# Antibody Fv variants against the S1 domain of Rrp4

The target is the S1 motif domain of exosome complex component Rrp4 from Methanothermus fervidus.

Target sequence: NDSVIGKVVDVKFARWIVDIRSPYSAILPVSEVIDKGKKNLEEIFGIGDTLFLKIIEVDEVKKVKLGLH

Starting Fv, numbered sequentially along each chain: VH: EVQLVQSGAEVKKPGESLKISCKGSGYNFANNDIGWVRQMPGKGLEWMGIIQPGFSLIRYSPSFQGQVTISADKSITTAYLQWSSLKASDTAMYYCARTENDLSPYYSHWGQGTLVTVSS VL: DIVMTQTPLSSPVTLGQPASISCRSSQSLNLRIGPGGLYWLQQRPGQPPRLLIYEASNRASGVPDRFSGSGAGTDFTLKISRVEAEDVGVYYCMQNSKSPDTFGGGTKVEIK

Predicted complex (target, then binder):
């Protein structure tokens, strides 16, 4: 699907909250990230990081699931 | 369909150990969080903690850190809550809950509850 | 921890009349790009909790449209436009914007 540039704005328990500069709420779940051993999520991507991501799914209430290329 | 089925009611004495279970079906267990919620008799709801089984991530409420152990076995799609030494104050209903999928809200599905009674 | 304060504690209502439940958080629940993690749960007598509203205003699957949520920041409201007998139970607000998750004290809705 489409690609977007997004900025991490929060790190939740098992997902990152990403601002994709739209009214859509966007998340990057840990299941879409290659495990590099046991690390906390902030060590992978932190608040303020800019990421180039793909859109995996968009639901009917404008929530977006993101993934890595 | 998504289901969370919890183990049956328990009657225990103080000092005994206990492990209760929450078996998930109808979804990708490893990719979805399961949380545990306590409800003491006649009281409200209390968050105990949460586990993401695929990454083995666990977070406890500070009120329950060191008091219980949350774990999961992905091979049988089951999450666990356990005590090494029960107290009378652990008498309560315990619920597990999860998201339906990555975009589903937290606590979209709940188990039926496990009543734990601890008395001398 | 974020303290969630619900009012009223008890809401007796006449069948068919509206009910309104308030939840106030001790800190803003807003995310940078939208409303925060504010949830409404229903617990009917003898049953597990059931999700009604997520992210302040979205109805969960299977929830009738007589239930609606609103609010942002620190002030949130659950409304039932016409209370039915099956709506009897305790309603909880809950937040997961900041760990640990915390619940309001509950509001008992009953038919008078």
């Amino acid at each position: 699907n489409d690609s977007v540039i997004g900025k991490v704005v929060d790190v939740k328990f098992a997902r990152w909250i990403v601002d994709i500069r739209s009214p859509y709420s966007a998340i990057l779940p840990v299941s879409e990230v290659i495990d590099k051993g046991k690390k906390n999520l902030e060590e992978i991507f932190g608040i303020g990081d800019t990421l180039f991501l793909k859109i995996i799914e968009v639901d009917e209430v404008k929530k977006v699931k993101l993934g890595l290329h | 369909e998504v289901q969370l089925v919890q183990s049956g009611a328990e009657v225990k004495k103080p000092g005994e150990s206990l492990k209760i279970s929450c078996k998930g079906s109808g979804y990708n267990f490893a990719n979805n969080d399961i949380g545990w919620v306590r409800q003491m008799p006649g009281k409200g709801l209390e968050w105990m903690g949460i586990i993401q089984p695929g990454f083995s991530l666990i977070r406890y409420s500070p009120s329950f850190q060191g008091q219980v152990t949350i774990s999961a076995d992905k091979s049988i799609t089951t999450a666990y809550l356990q005590w090494s030494s029960l107290k009378a104050s652990d008498t309560a209903m315990y619920y597990c809950a999860r998201t339906e999928n990555d975009l589903s809200p937290y606590y979209s599905h709940w188990g039926q509850g496990t009543l734990v009674t601890v008395s001398s | 921890d974020i303290v969630m304060t619900q009012t009223p504690l008890s809401s007796p209502v006449t069948l068919g009349q509206p009910a309104s439940i308030s939840c106030r958080s001790s800190q803003s629940l807003n995310l940078r790009i939208g409303p925060g993690g504010l949830y409404w749960l229903q617990q009917r007598p003898g049953q597990p909790p059931r999700l009604l509203i997520y992210e302040a205003s979205n109805r969960a699957s299977g929830v009738p449209d007589r239930f609606s949520g609103s609010g942002a920041g620190t002030d949130f409201t659950l409304k039932i436009s016409r209370v039915e007998a099956e709506d009897v139970g305790v309603y909880y607000c809950m937040q997961n914007s900041k760990s640990p998750d915390t619940f309001g004290g509950g509001t008992k809705v009953e038919i008078k």

All structures and binding effects described here come from computation rather than experiment.

## 1. Heavy Ile51Phe, Leu57Phe and Leu103Phe

With heavy Ile51Phe, Leu57Phe and Leu103Phe, predicted affinity is far lower than for the starting Fv, which remains the working design. Heavy Leu57 rests against target Phe13, which heavy Ile51 only grazes. Heavy Leu103 nestles among target residues including Ile27, Val64 and Lys65, where a ring may be too bulky. The mutant cannot be placed reliably on the target, and no single edit can be blamed.

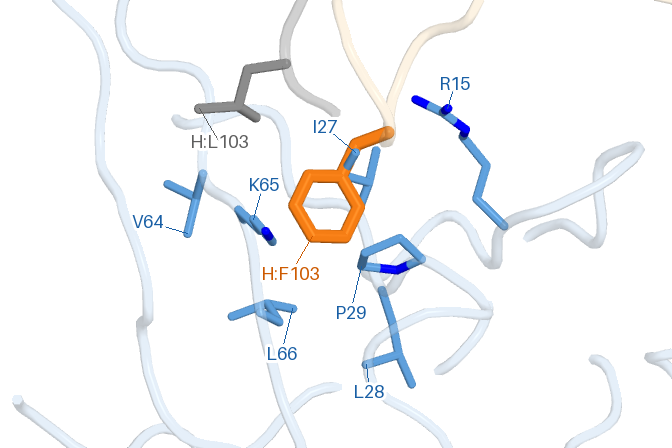
Heavy Leu103Phe laid onto the earlier pose near target Ile27, Val64 and Lys65, with the old side chain gray, the new one orange and target residues blue. In every panel, a dashed line is a polar contact in that particular model; only those that persist from model to model count as bonds in the text.

## 2. Heavy Leu57Pro

Heavy Leu57Pro is expected to reduce affinity. Proline removes the leucine that meets target Phe13 and may distort the CDR-H2 backbone, although the new binding geometry is uncertain.

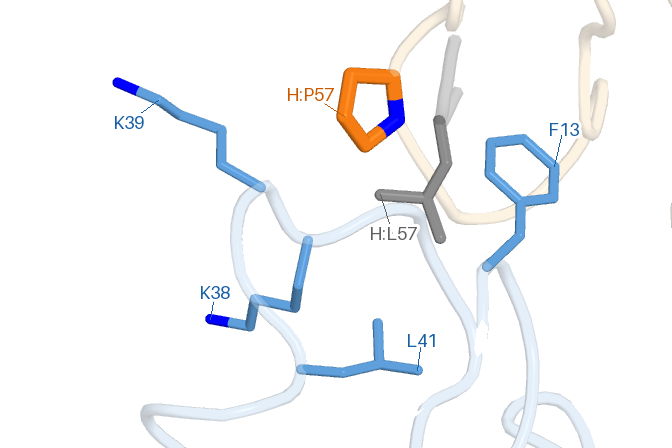
Heavy Leu57Pro near target Phe13, Lys38, Lys39 and Leu41.

## 3. Heavy Ile50Leu and Tyr106Ser, light Leu31Gln

The predicted effect of heavy Ile50Leu and Tyr106Ser with light Leu31Gln is strongly negative. Of the original residues, only heavy Ile50 makes firm contact, against target Phe13. Altered packing there is one possible cause, but no dependable model of the complex emerges.

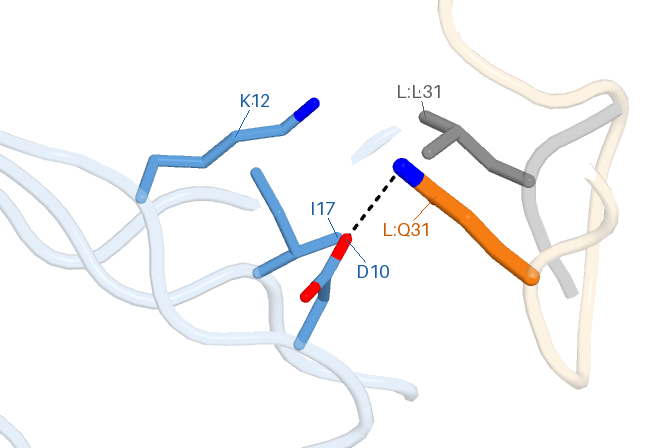
Light Leu31Gln near target Asp10, Lys12 and Ile17.

## 4. Heavy Leu57Val

Heavy Leu57Val gives much lower predicted affinity. Valine is also hydrophobic, but it is shorter and branches nearer the backbone. Its contacts are unresolved, yet the result suggests that leucine's reach and shape matter beside target Phe13.

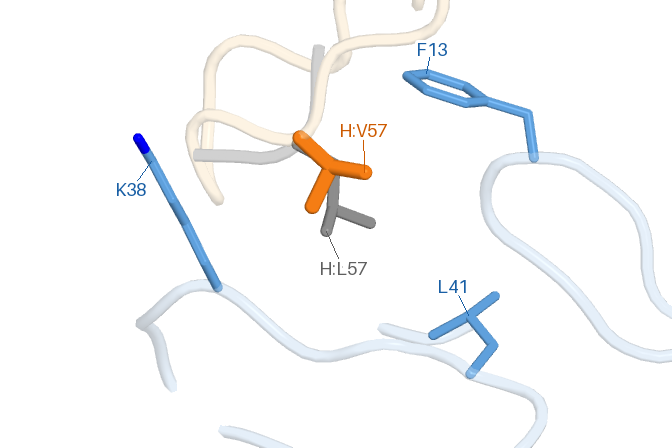
Heavy Leu57Val near target Phe13, Lys38 and Leu41.

## 5. Heavy Asn31Glu and Arg59Phe, light Asn96Tyr

Combining heavy Asn31Glu and Arg59Phe with light Asn96Tyr has a negative predicted effect. Heavy Arg59 lies against target Phe13, while the heavy and light asparagines brush target Ser31 and Lys12, respectively. The mutant's placement is too uncertain to explain the loss.

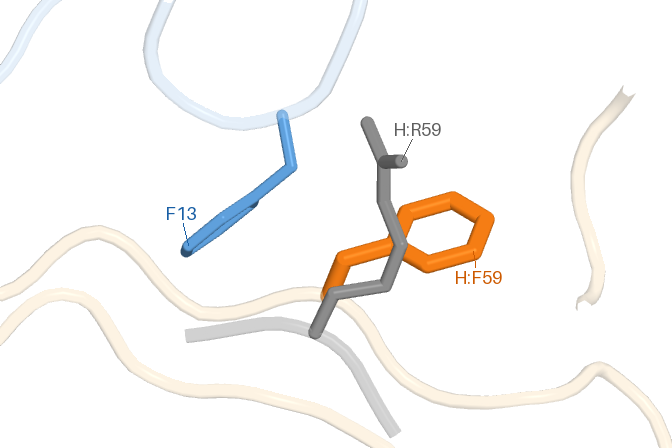
Heavy Arg59Phe beside target Phe13.

## 6. Heavy Ile51Phe and Asp102Thr, light Leu31Asp

Heavy Ile51Phe and Asp102Thr with light Leu31Asp are expected to reduce affinity sharply. Neutral threonine cannot keep the salt bridge from heavy Asp102 to target Lys65. The other two positions make only marginal contact, but without a reliable structure neither can be ruled out.

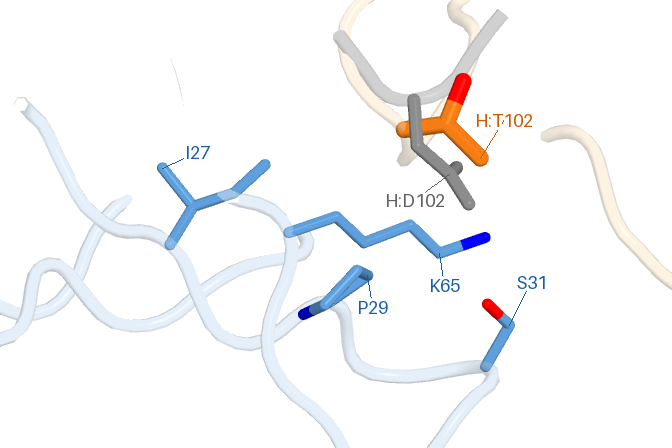
Heavy Asp102Thr near target Pro29, Ser31 and Lys65.

## 7. Heavy Ile51Trp

For heavy Ile51Trp, predicted affinity is far lower. The isoleucine scarcely reaches target Phe13, so direct contact does not explain this, and the mutant has no well-defined binding mode. A large ring may disturb the support of CDR-H2, which would also fit both mutants carrying phenylalanine here.

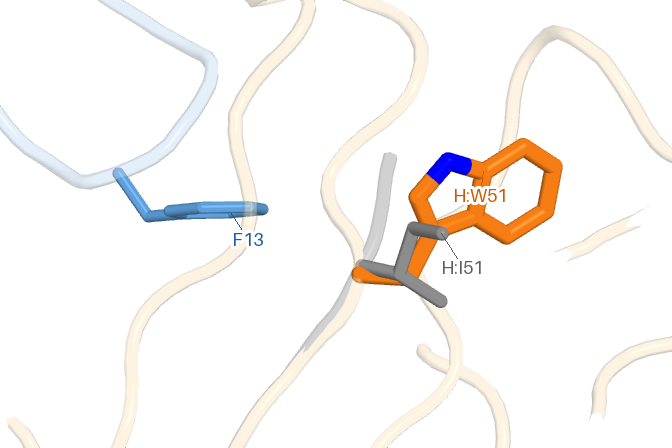
Heavy Ile51Trp laid onto the earlier pose beside target Phe13.

## 8. Heavy Leu57Asp and Ile58Leu, light Ile33Asp

Heavy Leu57Asp and Ile58Leu with light Ile33Asp have a strongly negative predicted effect. The new contacts cannot be assigned. In the old geometry, one carboxylate would face the nonpolar ring of target Phe13 and the other the like charge of target Asp19, both plausibly costly.

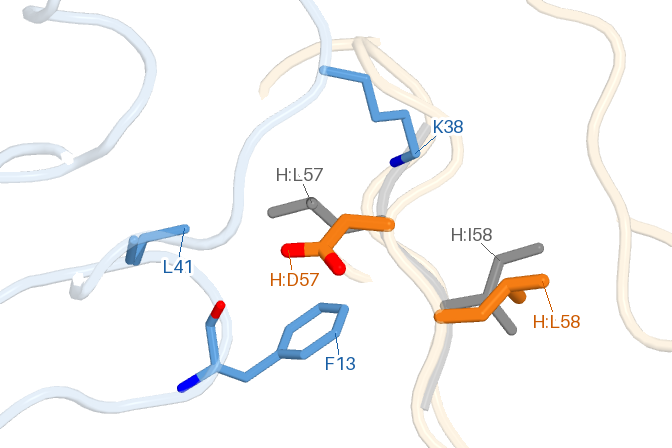
Heavy Leu57Asp and Ile58Leu laid onto the earlier pose near target Phe13, Lys38 and Leu41.

## 9. Light Ser97Asp

Light Ser97Asp is expected to enhance affinity and enters the working design. Aspartate keeps the backbone hydrogen bond to target Lys12 and adds a salt bridge to the same lysine, the likely source of the gain. Elsewhere, heavy Tyr106 settles against target Arg15, and light Ile33 against target Val9 and Ile17.

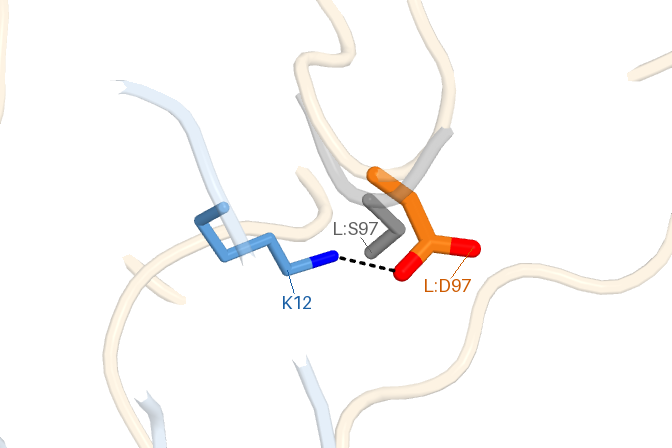
Light Ser97Asp beside target Lys12.

## 10. Heavy Glu100Tyr

Heavy Glu100Tyr leaves predicted affinity essentially unchanged and is not kept. Neither side chain makes lasting contact with the target from this CDR-H3 position.

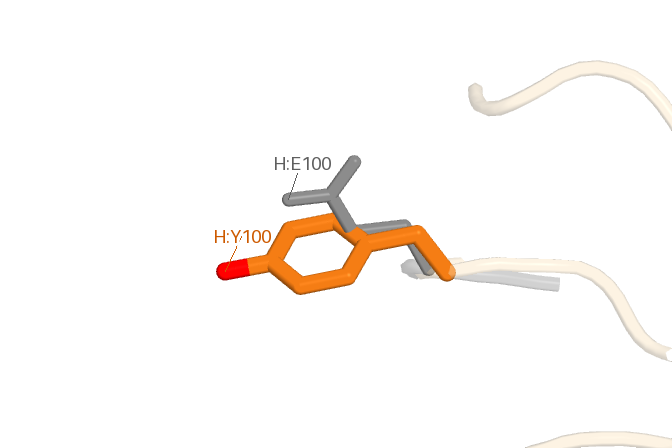
Heavy Glu100Tyr, with no target residue near enough to draw.

## 11. Heavy Arg59Phe

On its own, heavy Arg59Phe has a negative predicted effect. Both side chains lie against target Phe13, but contacts shift elsewhere: heavy Leu103 parts from target Glu57, and heavy Pro105 replaces heavy Tyr106 against target Arg15. The cost may therefore be indirect.

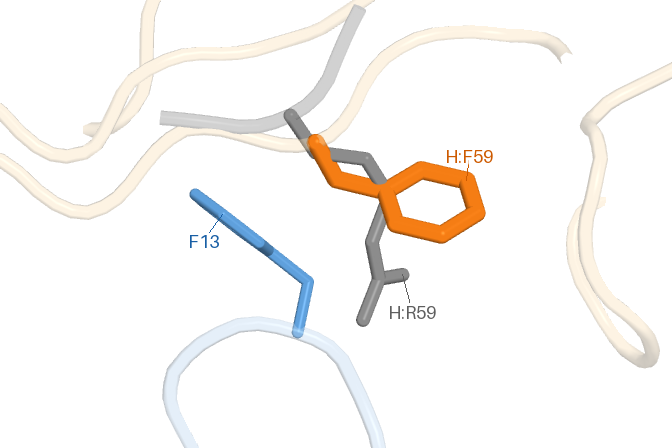
Heavy Arg59Phe next to target Phe13.

## 12. Heavy Asp33Asn, Phe55Asn and Ile58Thr

Predicted affinity is lower with heavy Asp33Asn, Phe55Asn and Ile58Thr. Heavy Asn33 still meets target Phe13 but lacks the salt bridge that aspartate makes to target Arg15. Heavy Phe55 covers target Val30, Ser31 and Asp35, whereas the smaller asparagine only skims Val30. Either loss could contribute, while heavy position 58 stays peripheral.

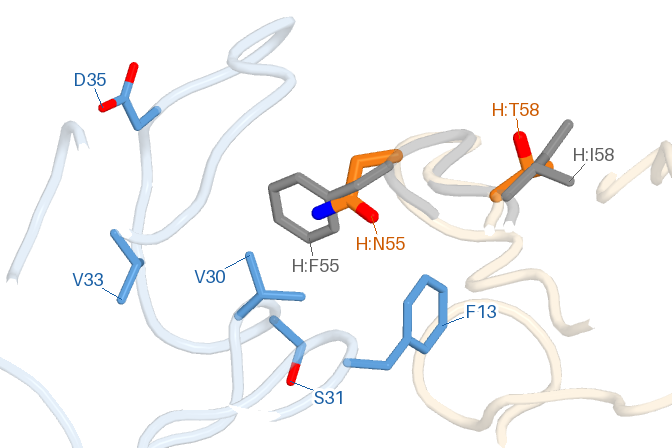
Heavy Phe55Asn and Ile58Thr near target Phe13, Val30, Ser31 and Asp35.

## 13. Light Tyr54Trp

The predicted effect of light Tyr54Trp is roughly neutral, so this framework tyrosine stays. The larger ring sits more fully against target Val61 and Lys63. However, light Ile33 leaves target Val9 and light Pro35 leaves target Ile27, perhaps cancelling the benefit.

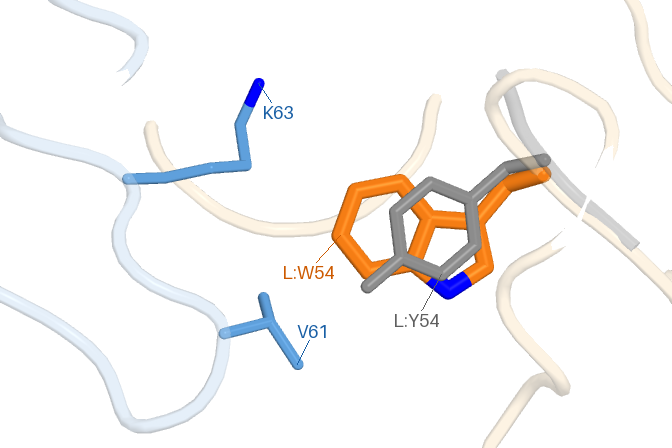
Light Tyr54Trp near target Val61 and Lys63.

## 14. Heavy Asp102Glu, light Gly34Arg and Pro35Tyr

Heavy Asp102Glu with light Gly34Arg and Pro35Tyr gives far higher predicted affinity, and this mutant becomes the working design. The longer glutamate preserves the contact with target Pro29 and the salt bridge to target Lys65. It adds a hydrogen bond to target Ser31 and a backbone hydrogen bond to target Arg15.

Where glycine hardly touches the target, light Arg34 makes backbone hydrogen bonds to target Ser25 and Lys63 and also bonds to the main chain of target Val61 and Lys62. Light Tyr35 retains proline's packing against target Arg15, Ile17 and Ile27 and extends it to Lys12. Although heavy Leu103 loses some packing, the wider polar network probably outweighs this. The gain cannot be assigned to any one edit.

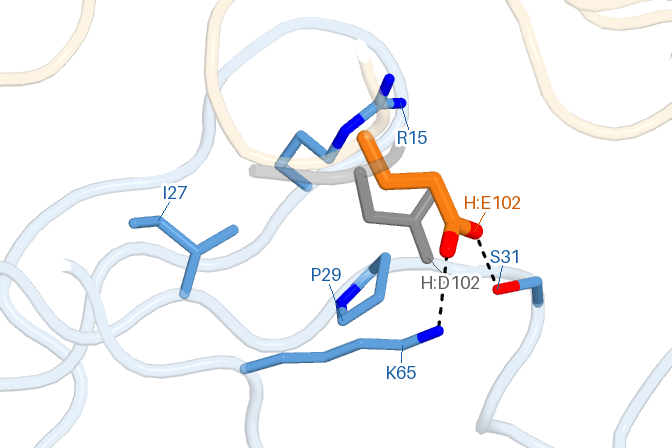
Heavy Asp102Glu near target Arg15, Pro29, Ser31 and Lys65.

## 15. Heavy Glu100Tyr

In the new working design, heavy Glu100Tyr is expected to reduce affinity greatly and is set aside. Again, neither residue steadily engages the target. Heavy Glu102, however, loses its backbone bond to target Arg15 and its packing against target Pro29, and heavy Phe55 loses a backbone bond to target Lys39. In this setting, tyrosine may shift CDR-H3 without supplying a contact of its own.

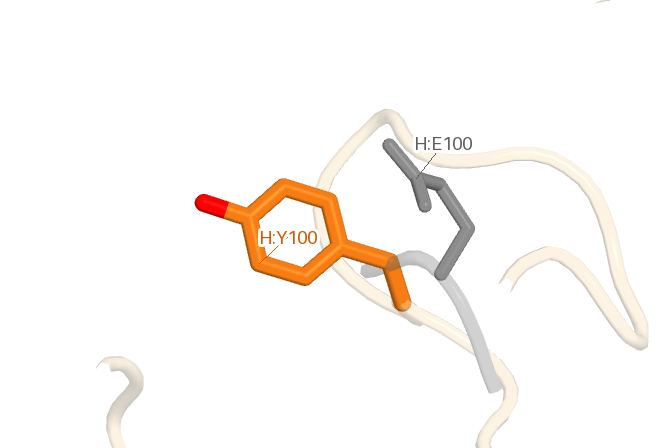
Heavy Glu100Tyr, with no target residue within drawing range.

## 16. Heavy Glu100Tyr and Ser108Asp, light Asn96Asp

When heavy Glu100Tyr comes with heavy Ser108Asp and light Asn96Asp, the predicted effect is positive, and all three edits join the working design. Heavy Tyr100 now hydrogen-bonds to target Glu60 and rests against both it and Val61. Neighbouring heavy Asn101 gains a hydrogen bond to target Asp59, while heavy Leu103 loses its backbone bond to target Lys63.

Heavy Asp108 makes no stable target contact, and light Asp96 only grazes target Lys12. Since tyrosine alone is unfavorable in the same background, one or both aspartates may act indirectly, perhaps by positioning CDR-H3.

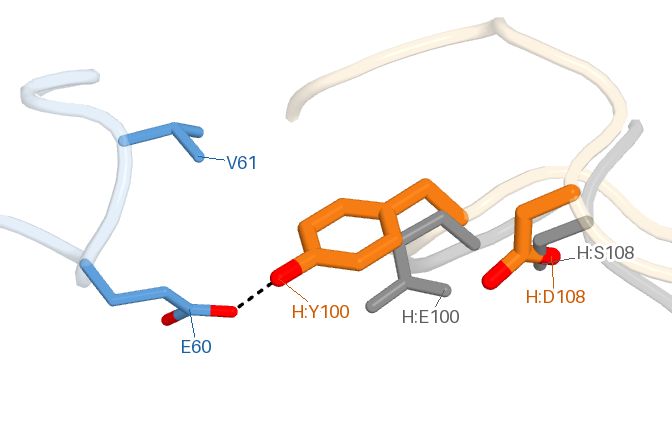
Heavy Glu100Tyr and Ser108Asp with target Glu60 and Val61.

## 17. Heavy Asp33Val

Heavy Asp33Val lowers predicted affinity and is not kept. Valine preserves packing against target Phe13 but gives up the salt bridge to target Arg15, and heavy Glu102 loses its backbone bond to that arginine. As with the mutant carrying asparagine here, packing seems unable to substitute for the charge.

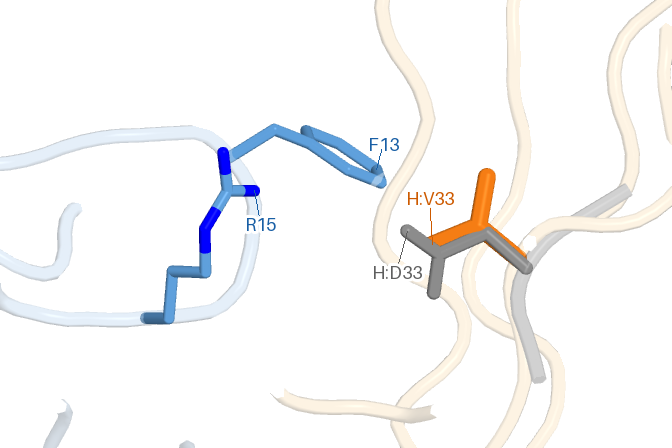
Heavy Asp33Val near target Phe13 and Arg15.

## The final design and what the predictions favor

Mutant 16 is the best of the series, with far higher predicted affinity than the starting Fv. It carries heavy Glu100Tyr, Asp102Glu and Ser108Asp, and light Gly34Arg, Pro35Tyr, Asn96Asp and Ser97Asp.

Final sequence: VH: EVQLVQSGAEVKKPGESLKISCKGSGYNFANNDIGWVRQMPGKGLEWMGIIQPGFSLIRYSPSFQGQVTISADKSITTAYLQWSSLKASDTAMYYCARTYNELSPYYDHWGQGTLVTVSS VL: DIVMTQTPLSSPVTLGQPASISCRSSQSLNLRIRYGGLYWLQQRPGQPPRLLIYEASNRASGVPDRFSGSGAGTDFTLKISRVEAEDVGVYYCMQDDKSPDTFGGGTKVEIK

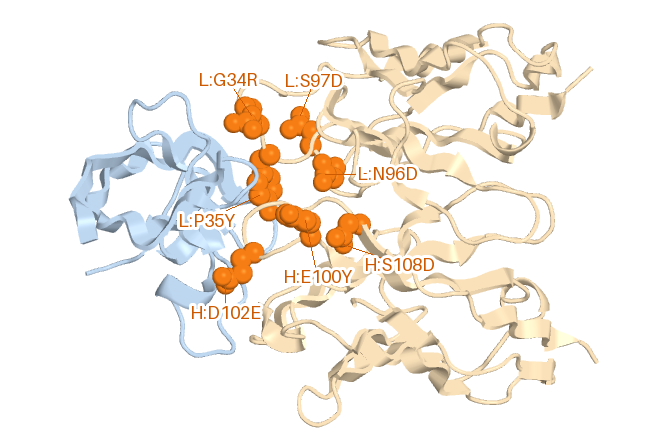
The final complex, with the target pale blue, the binder pale orange and side chains that differ from the start as orange spheres.

The predictions favor a close fit around target Phe13, supplied by heavy Asp33, Ile50, Gln52, Leu57 and Arg59. Hydrophobic and aromatic side chains cover the neighbouring surface, with heavy Phe55 against target Val30, and heavy Leu103 and light Tyr35 against target Ile27.

They also favor acidic partners for the target's basic residues: heavy Asp33 for Arg15, heavy Glu102 for Lys65, light Glu55 for Lys63 and light Asp97 for Lys12. Heavy Glu102, light Arg34 and light Tyr35 are supported as a set that extends hydrogen bonding and packing. Heavy Tyr100 is favored only in the company of heavy Asp108 and light Asp96.

The predictions argue against bulky rings at heavy position 51, replacing heavy Leu57 even with valine, phenylalanine at heavy position 59, and removing the charge of heavy Asp33.